# Substitutions in an antibody Fv against bacterial thioredoxin

The starting design is an antibody Fv, a paired heavy and light variable domain, and it has no reliably predicted way of sitting on its target. That target is a bacterial thioredoxin, a small protein that reduces disulfide bonds. Every structure and effect described here is a computed prediction, with no experiment to confirm it.

Target sequence: MSDGKATVSVTDDSFSDDVLSSSTPVLVDFWATWCGPCKMVAPVLEEIATEKAGQLTVAKIDVDANPATARDFQVVSIPTMILFKDGAPVKRIVGAKGKAALLRELADVV

Starting design: VH: QITLKESGPTLVKPTQTLTLTCTVSGFSDASYLDNWIRQPPGKALEWLGVIAYSDLIFYNAAFMSRLTITKDNSKNQVVLTMNNMDPVDTATYYCARRIGYPDGEIKAYWGQGTLVTVSS VL: DIQMTQSPSSLSASVGDRVTITCKASQDIGDDLAWYQQKPGKAPKLLIYDASSRATGVPDRFSGSGYGTDFTFTISSLQPEDIATYFCQQYFIPPFTFGQGTKLEIK

In silico complex, binder last:
């Protein structure tokens, strides 16, 4: 495990293996270093990743360092979270949300 | 070192379209945002819009109907286009690059600004 | 849009004085706040980012504090070269709005 964080970082190069080929659902957070609301949602995502370990993987992708994936999934605002299951996007959550709101969005998958 | 320089007309008539070009010299070694900001004489700075390295664009809603920001990476240029100019748009126009580093450091580089006067 | 309300709009102080300027955001912006110095005829210069971090090369007499909605900028001992207008800017969410500025004069 990297730096003790429960979320994992993914890249344009690793996305297929880490997200699309995953045997568990993957919630992908599209973010950038300049995005204030992204910073506010980050600790919430760490909590969810810890609590849902084994049922859900929470991944983060920096859209400035990894513009191809953001383009491929038509991410036009950040934060945007996309839930992937069995290699396909199944839910899109746009904008920063609190923990209870995120858990409600995820309830029918996890 | 990064330097920015604004270029374009300094006098525009009402209803005309303003085009300003920001030429960037040097390279950013981290993620960045290229902002357009203006300052009417003696007044506060007004943020107009931004284009990110990732091509994400955000505009100030107050100007959004007449404002376009584009970039030309082959020339290291960011271009502001503002339609239907009015005398209240008289201001010094700046481009500015904000660079955010992984360790949390932020650097900001501003052009010297160009005064655009809108009058008949 | 997030409104940034700066106070005072102008102030006069003597060399060596402690100067304090405040900035209030209309909603929670975390620490996504910058302070700029602007001298007449010049572009703004970044002094403080993330509410409290000094930009490279900025003298340690300049400091900032705050989180959420209430922010303070301080010059611990005013110098003659500090005559300028000072602006706060939030960069939490676009539009990245500025305060109206505080014009600082030396008595």
């Amino acid at each position: 495990m990297s730096d003790g964080k429960a979320t994992v970082s993914v890249t344009d190069d690793s996305f297929s293996d880490d997200v699309l080929s995953s045997s568990t659902p993957v919630l992908v957070d599209f973010w950038a270093t300049w995005c204030g609301p992204c910073k506010m949602v980050a600790p919430v995502l760490e909590e969810i990743a810890t609590e849902k370990a084994g049922q859900l993987t929470v991944a983060k992708i920096d859209v400035d360092a990894n513009p191809a994936t953001a383009r491929d999934f038509q991410v036009v605002s950040i934060p945007t979270m996309i839930l992937f299951k069995d290699g396909a996007p199944v839910k899109r959550i746009v904008g920063a949300k609190g923990k209870a709101a995120l858990l409600r969005e995820l309830a029918d998958v996890v | 070192q990064i330097t920015l320089k604004e270029s374009g007309p300094t006098l525009v008539k009402p209803t005309q379209t303003l085009t300003l070009t920001c030429t960037v010299s040097g390279f950013s070694d981290a993620s960045y945002l290229d902002n357009w900001i203006r300052q009417p004489p003696g007044k506060a700075l007004e943020w107009l819009g931004v284009i990110a390295y990732s091509d994400l664009i955000f505009y100030n809603a107050a100007f959004m109907s007449r404002l376009t920001i584009t970039k030309d990476n082959s020339k290291n240029q960011v271009v502001l286009t503002m339609n239907n100019m009015d005398p209240v748009d008289t201001a010094t126009y700046y481009c500015a690059r904000r660079i955010g580093y992984p360790d949390g450091e932020i650097k900001a580089y501003w052009g010297q600004g160009t005064l655009v006067t809108v009058s008949s | 849009d997030i409104q940034m309300t700066q106070s005072p709009s102008s102030l006069s102080a003597s060399v060596g004085d402690r100067v304090t300027i405040t900035c209030k955001a209309s909603q929670d912006i975390g620490d996504d706040l910058a302070w700029y110095q602007q001298k007449p005829g010049k572009a703004p210069k970044l002094l403080i980012y993330d509410a409290s971090s000094r930009a490279t090369g900025v003298p340690d007499r300049f400091s900032g504090s705050g989180y959420g909605t209430d922010f303070t900028f301080t010059i611990s001992s005013l110098q003659p070269e500090d005559i300028a207008t000072y602006f706060c800017q939030q960069y939490f969410i676009p539009p990245f709005t500025f305060g109206q500025g505080t014009k600082l004069e030396i008595k």

Binder residues carry H: for the heavy chain or L: for the light chain, and target residues have no prefix. Numbering is sequential along each chain and follows no antibody scheme. Each mutant is made from, and compared with, the working design, meaning the best so far.

## H:S31→K

H:S31 lies in CDR-H1, with no contacts assignable while the pose is uncertain. With lysine in place, the binder is predicted to bind worse. The mutant's pose is also uncertain, so contacts cannot explain the loss. Serine stays.

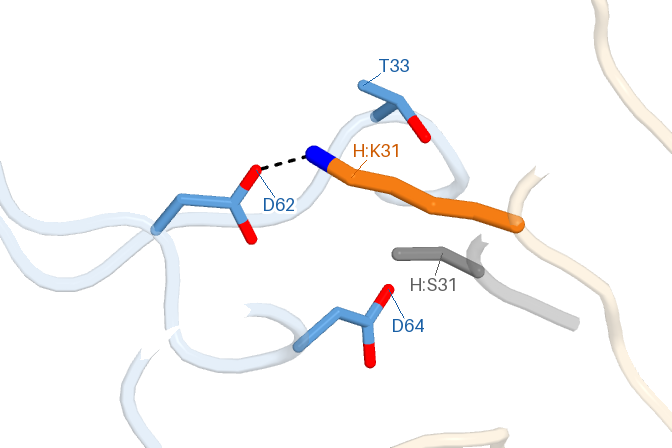
H:S31→K near target T33, D62 and D64, with the old side chain gray, the new one orange and target residues blue. These views use one predicted model apiece and draw its polar contacts as dashes; only those that persist from model to model count as bonds in the text.

## L:I29→W

L:I29, in CDR-L1, has no known partner on the target. As a result of the change to tryptophan, predicted affinity is lost. No clear pose emerges. This position often points inward to support the loop, so a bulky ring may distort it.

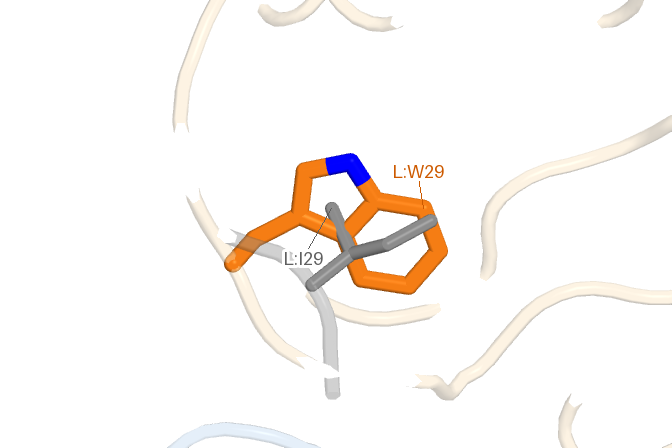
L:I29→W, with no target residue near enough to draw.

## H:A52→E

H:A52 is a small CDR-H2 residue whose contacts are undefined. Glutamate, compared with the working design, produces looser modelled binding. The placement stays unresolved, and either the added size or the charge could be responsible.

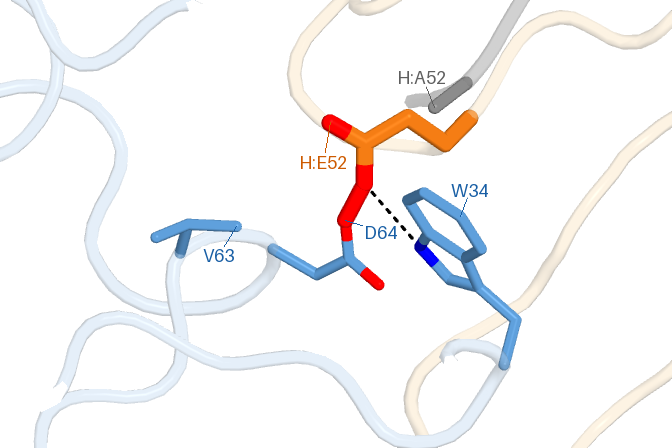
H:A52→E with target W34, V63 and D64.

## H:A52→V, H:G100→S and L:Y91→L

These positions lie in CDR-H2, CDR-H3 and CDR-L3, all without established contacts. With the three substitutions in place, the binder is expected to bind worse. It still lacks a dependable pose, and no single change can be blamed.

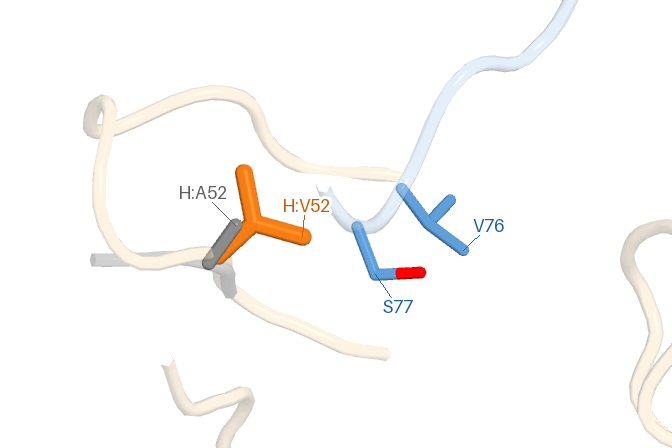
H:A52→V with target V76 and S77, the old binder laid onto the new pose.

## H:L56→Q

H:L56 is a hydrophobic CDR-H2 residue, likewise without defined partners. On changing it to polar glutamine, computed affinity falls. There is no trustworthy pose to show why, and the starting design remains the working design.

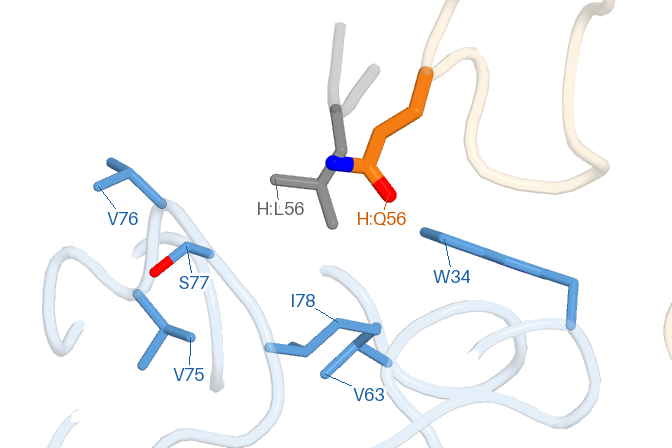
H:L56→Q among target W34, V63, V76 and I78.

## H:F58→Y

Tyrosine adds a hydroxyl to H:F58, a CDR-H2 ring with no assigned contacts. The substitution produces tighter predicted binding and is carried forward. A credible pose now appears, with H:Y58 against target W34. The hydroxyl plausibly helps fix the ring's position while preserving its aromatic surface.

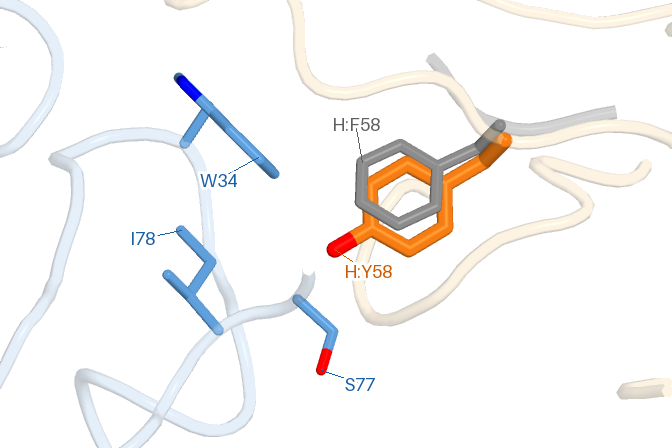
H:F58→Y beside target W34, S77 and I78.

## H:S54→H

In the working design, H:S54 of CDR-H2 rests against V63 and D64, hydrogen bonding to D64 through both backbone and side chain. With histidine in place, the binder is predicted to bind far worse. The pose becomes uncertain, probably because an imidazole ring cannot reproduce serine's short-range bonding. Serine stays.

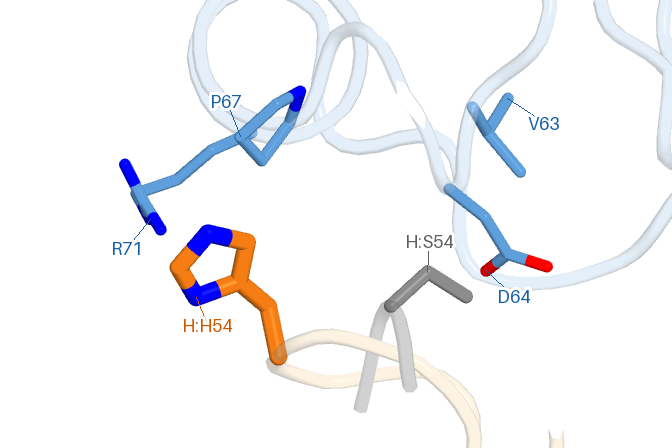
H:S54→H with target V63, D64, P67 and R71.

## H:L33→M

H:L33, in CDR-H1, lies against W34. As a result of the change to methionine, much predicted affinity is lost. The binder no longer has a clear placement. Both residues are hydrophobic, which suggests that leucine's branched shape matters against the indole ring.

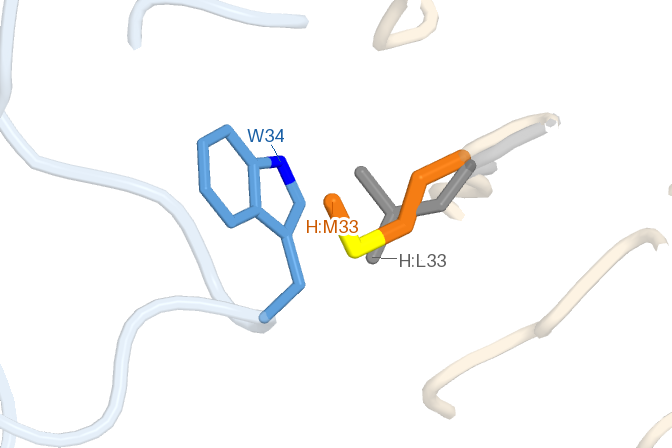
H:L33→M next to target W34.

## H:L56→R

H:L56 now contacts a hydrophobic patch formed by W34, V76 and I78. Arginine produces far looser modelled binding. No reliable pose remains. Since glutamine also fares worse in the starting design, this position likely needs a nonpolar side chain.

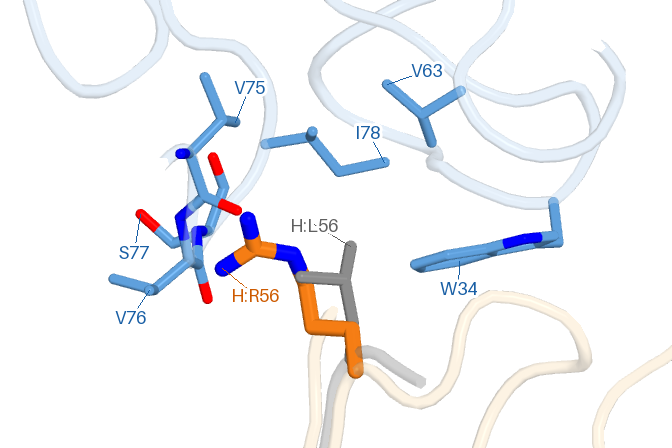
H:L56→R laid onto the earlier design's pose, near target W34, V63, V76 and I78.

## H:S31→N

H:S31 touches D64 and hydrogen bonds to it. With asparagine in place, the binder is expected to bind worse. H:N31 only grazes T33 and D64, and the hydrogen bond is gone. The longer amide apparently misses the geometry that the small hydroxyl achieves.

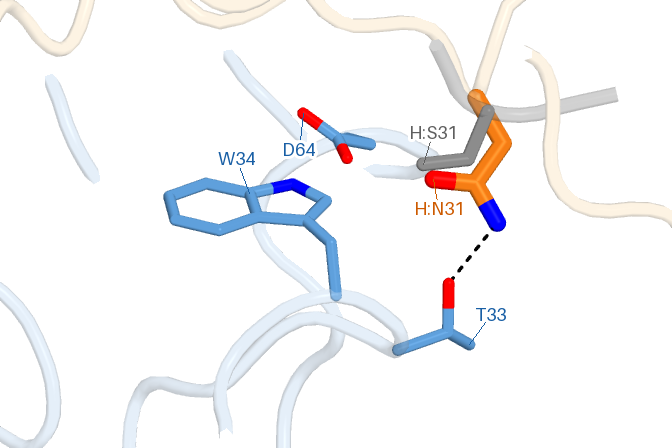
H:S31→N with target T33, W34 and D64.

## H:S31→Y, H:Y58→I and L:Y91→L

H:S31 bonds to D64, H:Y58 leans on W34, and L:Y91 just brushes that same tryptophan. As a result of these substitutions, computed affinity drops sharply. The pose is no longer defined. Losing the serine's bond or the ring at H:58 could each contribute, but their effects cannot be separated here. None is kept.

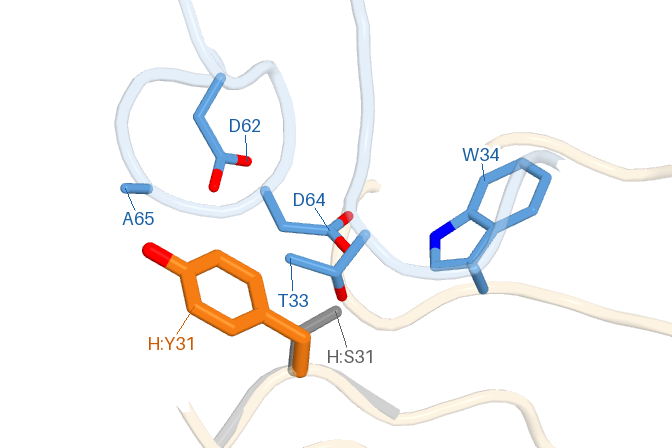
H:S31→Y laid onto the earlier design's pose, near target T33, W34, D62 and D64.

## H:Y53→K

H:Y53, in CDR-H2, sits against D64. Lysine produces far tighter predicted binding and joins the working design. H:K53 contacts the same aspartate, so its contacts alone do not explain the gain. A positive charge near the carboxylate is a plausible reason, although no salt bridge is modelled.

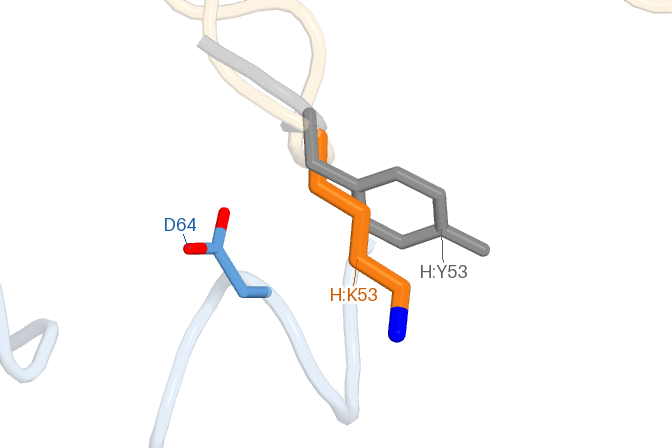
H:Y53→K beside target D64.

## H:S54→M, H:Y58→V and L:D32→Y

H:S54 retains its bonds to D64. H:Y58 now touches W34 and S77 and hydrogen bonds to the backbone of I78, while L:D32 in CDR-L1 forms a salt bridge with K39. With all three replaced, the binder is predicted to bind far worse. Its placement becomes doubtful. Each substitution removes a group that makes a polar interaction, so the cost may be shared.

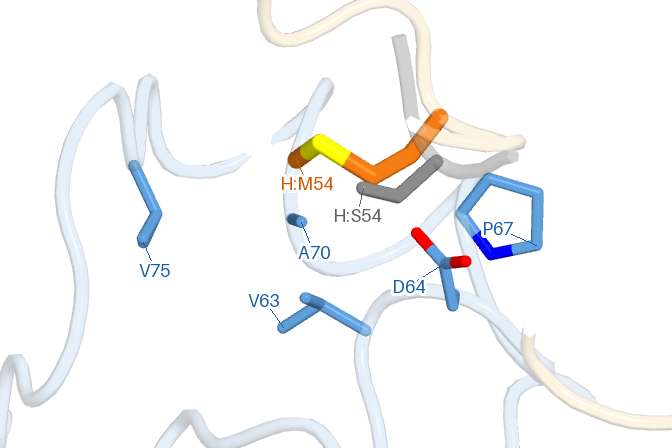
H:S54→M with target V63, D64, P67, A70 and V75.

## H:Y58→V

Here H:Y58, the partner of W34, S77 and I78, changes alone. As a result, a large amount of modelled affinity is lost. The pose is again unsettled. Valine has neither ring nor hydroxyl, and phenylalanine also trails tyrosine, so both features probably count.

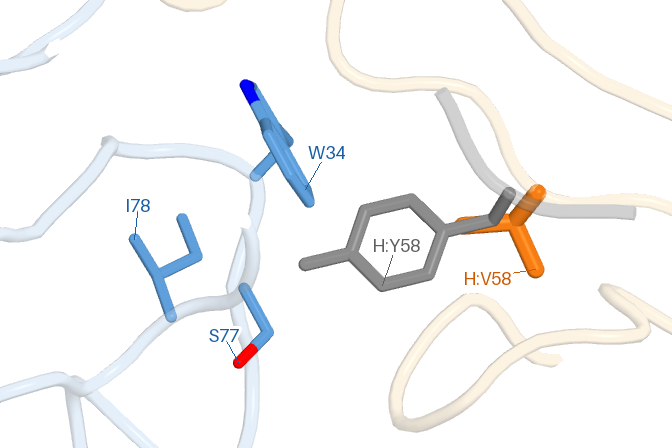
H:Y58→V beside target W34, S77 and I78.

## H:S54→F

Phenylalanine replaces the serine that meets V63 and bonds to D64. Compared with the working design, it produces far looser predicted binding. H:F54 touches D64 and P67, but the hydrogen bonds vanish and H:K53 loses its contact with D64. The ring seems to push the loop away from the aspartate.

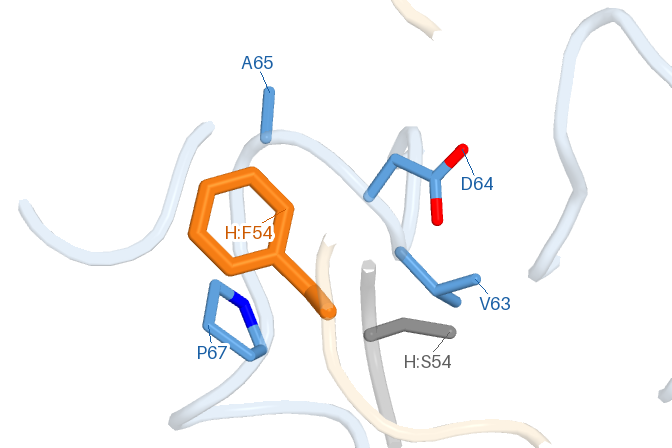
H:S54→F with target V63, D64, A65 and P67.

## H:S54→L

The same serine, still bonded to D64, becomes leucine. With this substitution, the binder is expected to bind far worse. No convincing pose results. Every replacement tried here is larger and lacks the hydroxyl, so size, hydrogen bonding or both may explain the preference for serine.

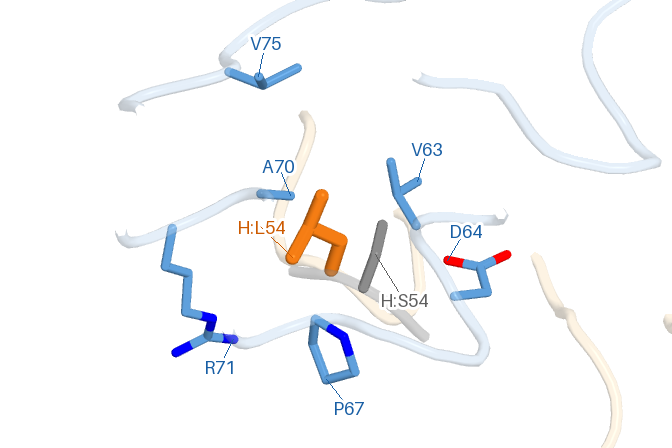
H:S54→L among target V63, D64, P67 and their neighbors.

## L:F92→Y

L:F92, in CDR-L3, covers G36, P37 and M40, and its backbone hydrogen bonds to that of G36. With the change to tyrosine, predicted affinity is essentially neither gained nor lost. L:Y92 covers the same residues, though the backbone bond is absent. Ring packing is probably what matters most, and the working design keeps phenylalanine.

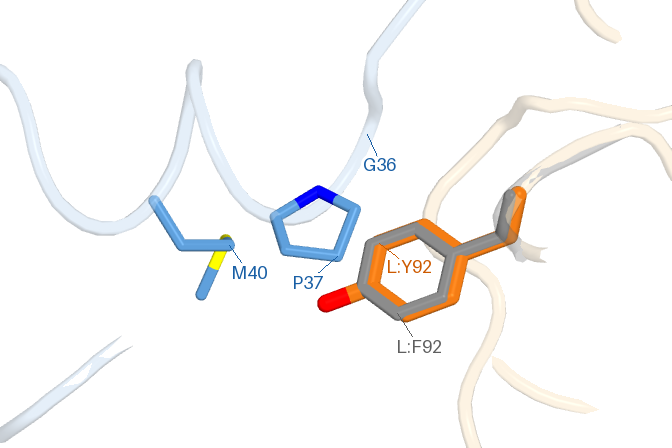
L:F92→Y against target G36, P37 and M40.

## H:A30→G, H:G100→F and L:I93→D

H:A30 in CDR-H1 and H:G100 in CDR-H3 make no consistent target contact, while L:I93 in CDR-L3 touches P37. Together, the substitutions produce tighter modelled binding, and all are carried forward. H:G30 still has no stable partner, H:F100 reaches W34, and L:D93 keeps the contact with P37. The added aromatic packing is a possible reason, but no mutant isolates it.

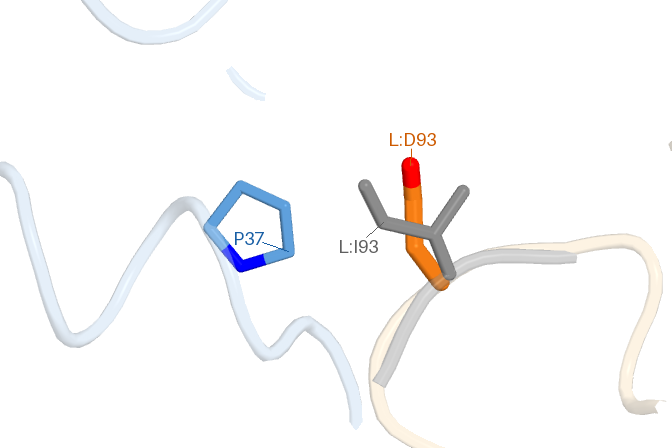
L:I93→D beside target P37.

## The highest-ranked design

The best of the series combines H:A30→G, H:Y53→K, H:F58→Y, H:G100→F and L:I93→D. It is predicted to bind far better than the starting design, through a confidently modelled interface.

Final design: VH: QITLKESGPTLVKPTQTLTLTCTVSGFSDGSYLDNWIRQPPGKALEWLGVIAKSDLIYYNAAFMSRLTITKDNSKNQVVLTMNNMDPVDTATYYCARRIFYPDGEIKAYWGQGTLVTVSS VL: DIQMTQSPSSLSASVGDRVTITCKASQDIGDDLAWYQQKPGKAPKLLIYDASSRATGVPDRFSGSGYGTDFTFTISSLQPEDIATYFCQQYFDPPFTFGQGTKLEIK

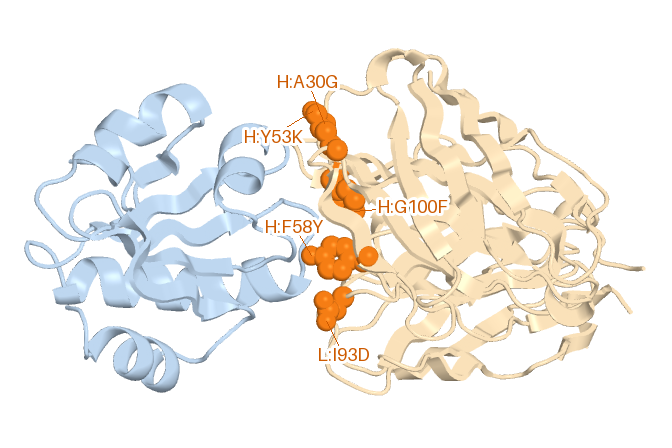
The whole final complex, with the target pale blue, the binder pale orange and side chains that differ from the start as orange spheres.

## What this target wants from a binder

The predictions favor a hydrophobic cradle around target W34, built from H:L33, H:A52, H:L56, H:Y58 and H:F100. Leucine is preferred at H:33 and H:56, and alanine at H:52. Tyrosine suits H:58, where it can both meet the tryptophan and bond to the I78 backbone.

Around target D64, they favor small hydrogen bond donors at H:S31 and H:S54, with positively charged H:K53 nearby. On the light chain, either phenylalanine or tyrosine at L:92 covers G36, P37 and M40. Acidic L:D32 pairs with K39, although its contribution is never tested alone.

The changes to avoid, by these predictions, are larger residues in place of either serine, polar or charged residues at H:56, and small aliphatic residues at H:58. Even a conservative exchange beside W34, such as H:L33→M, can carry a large predicted cost.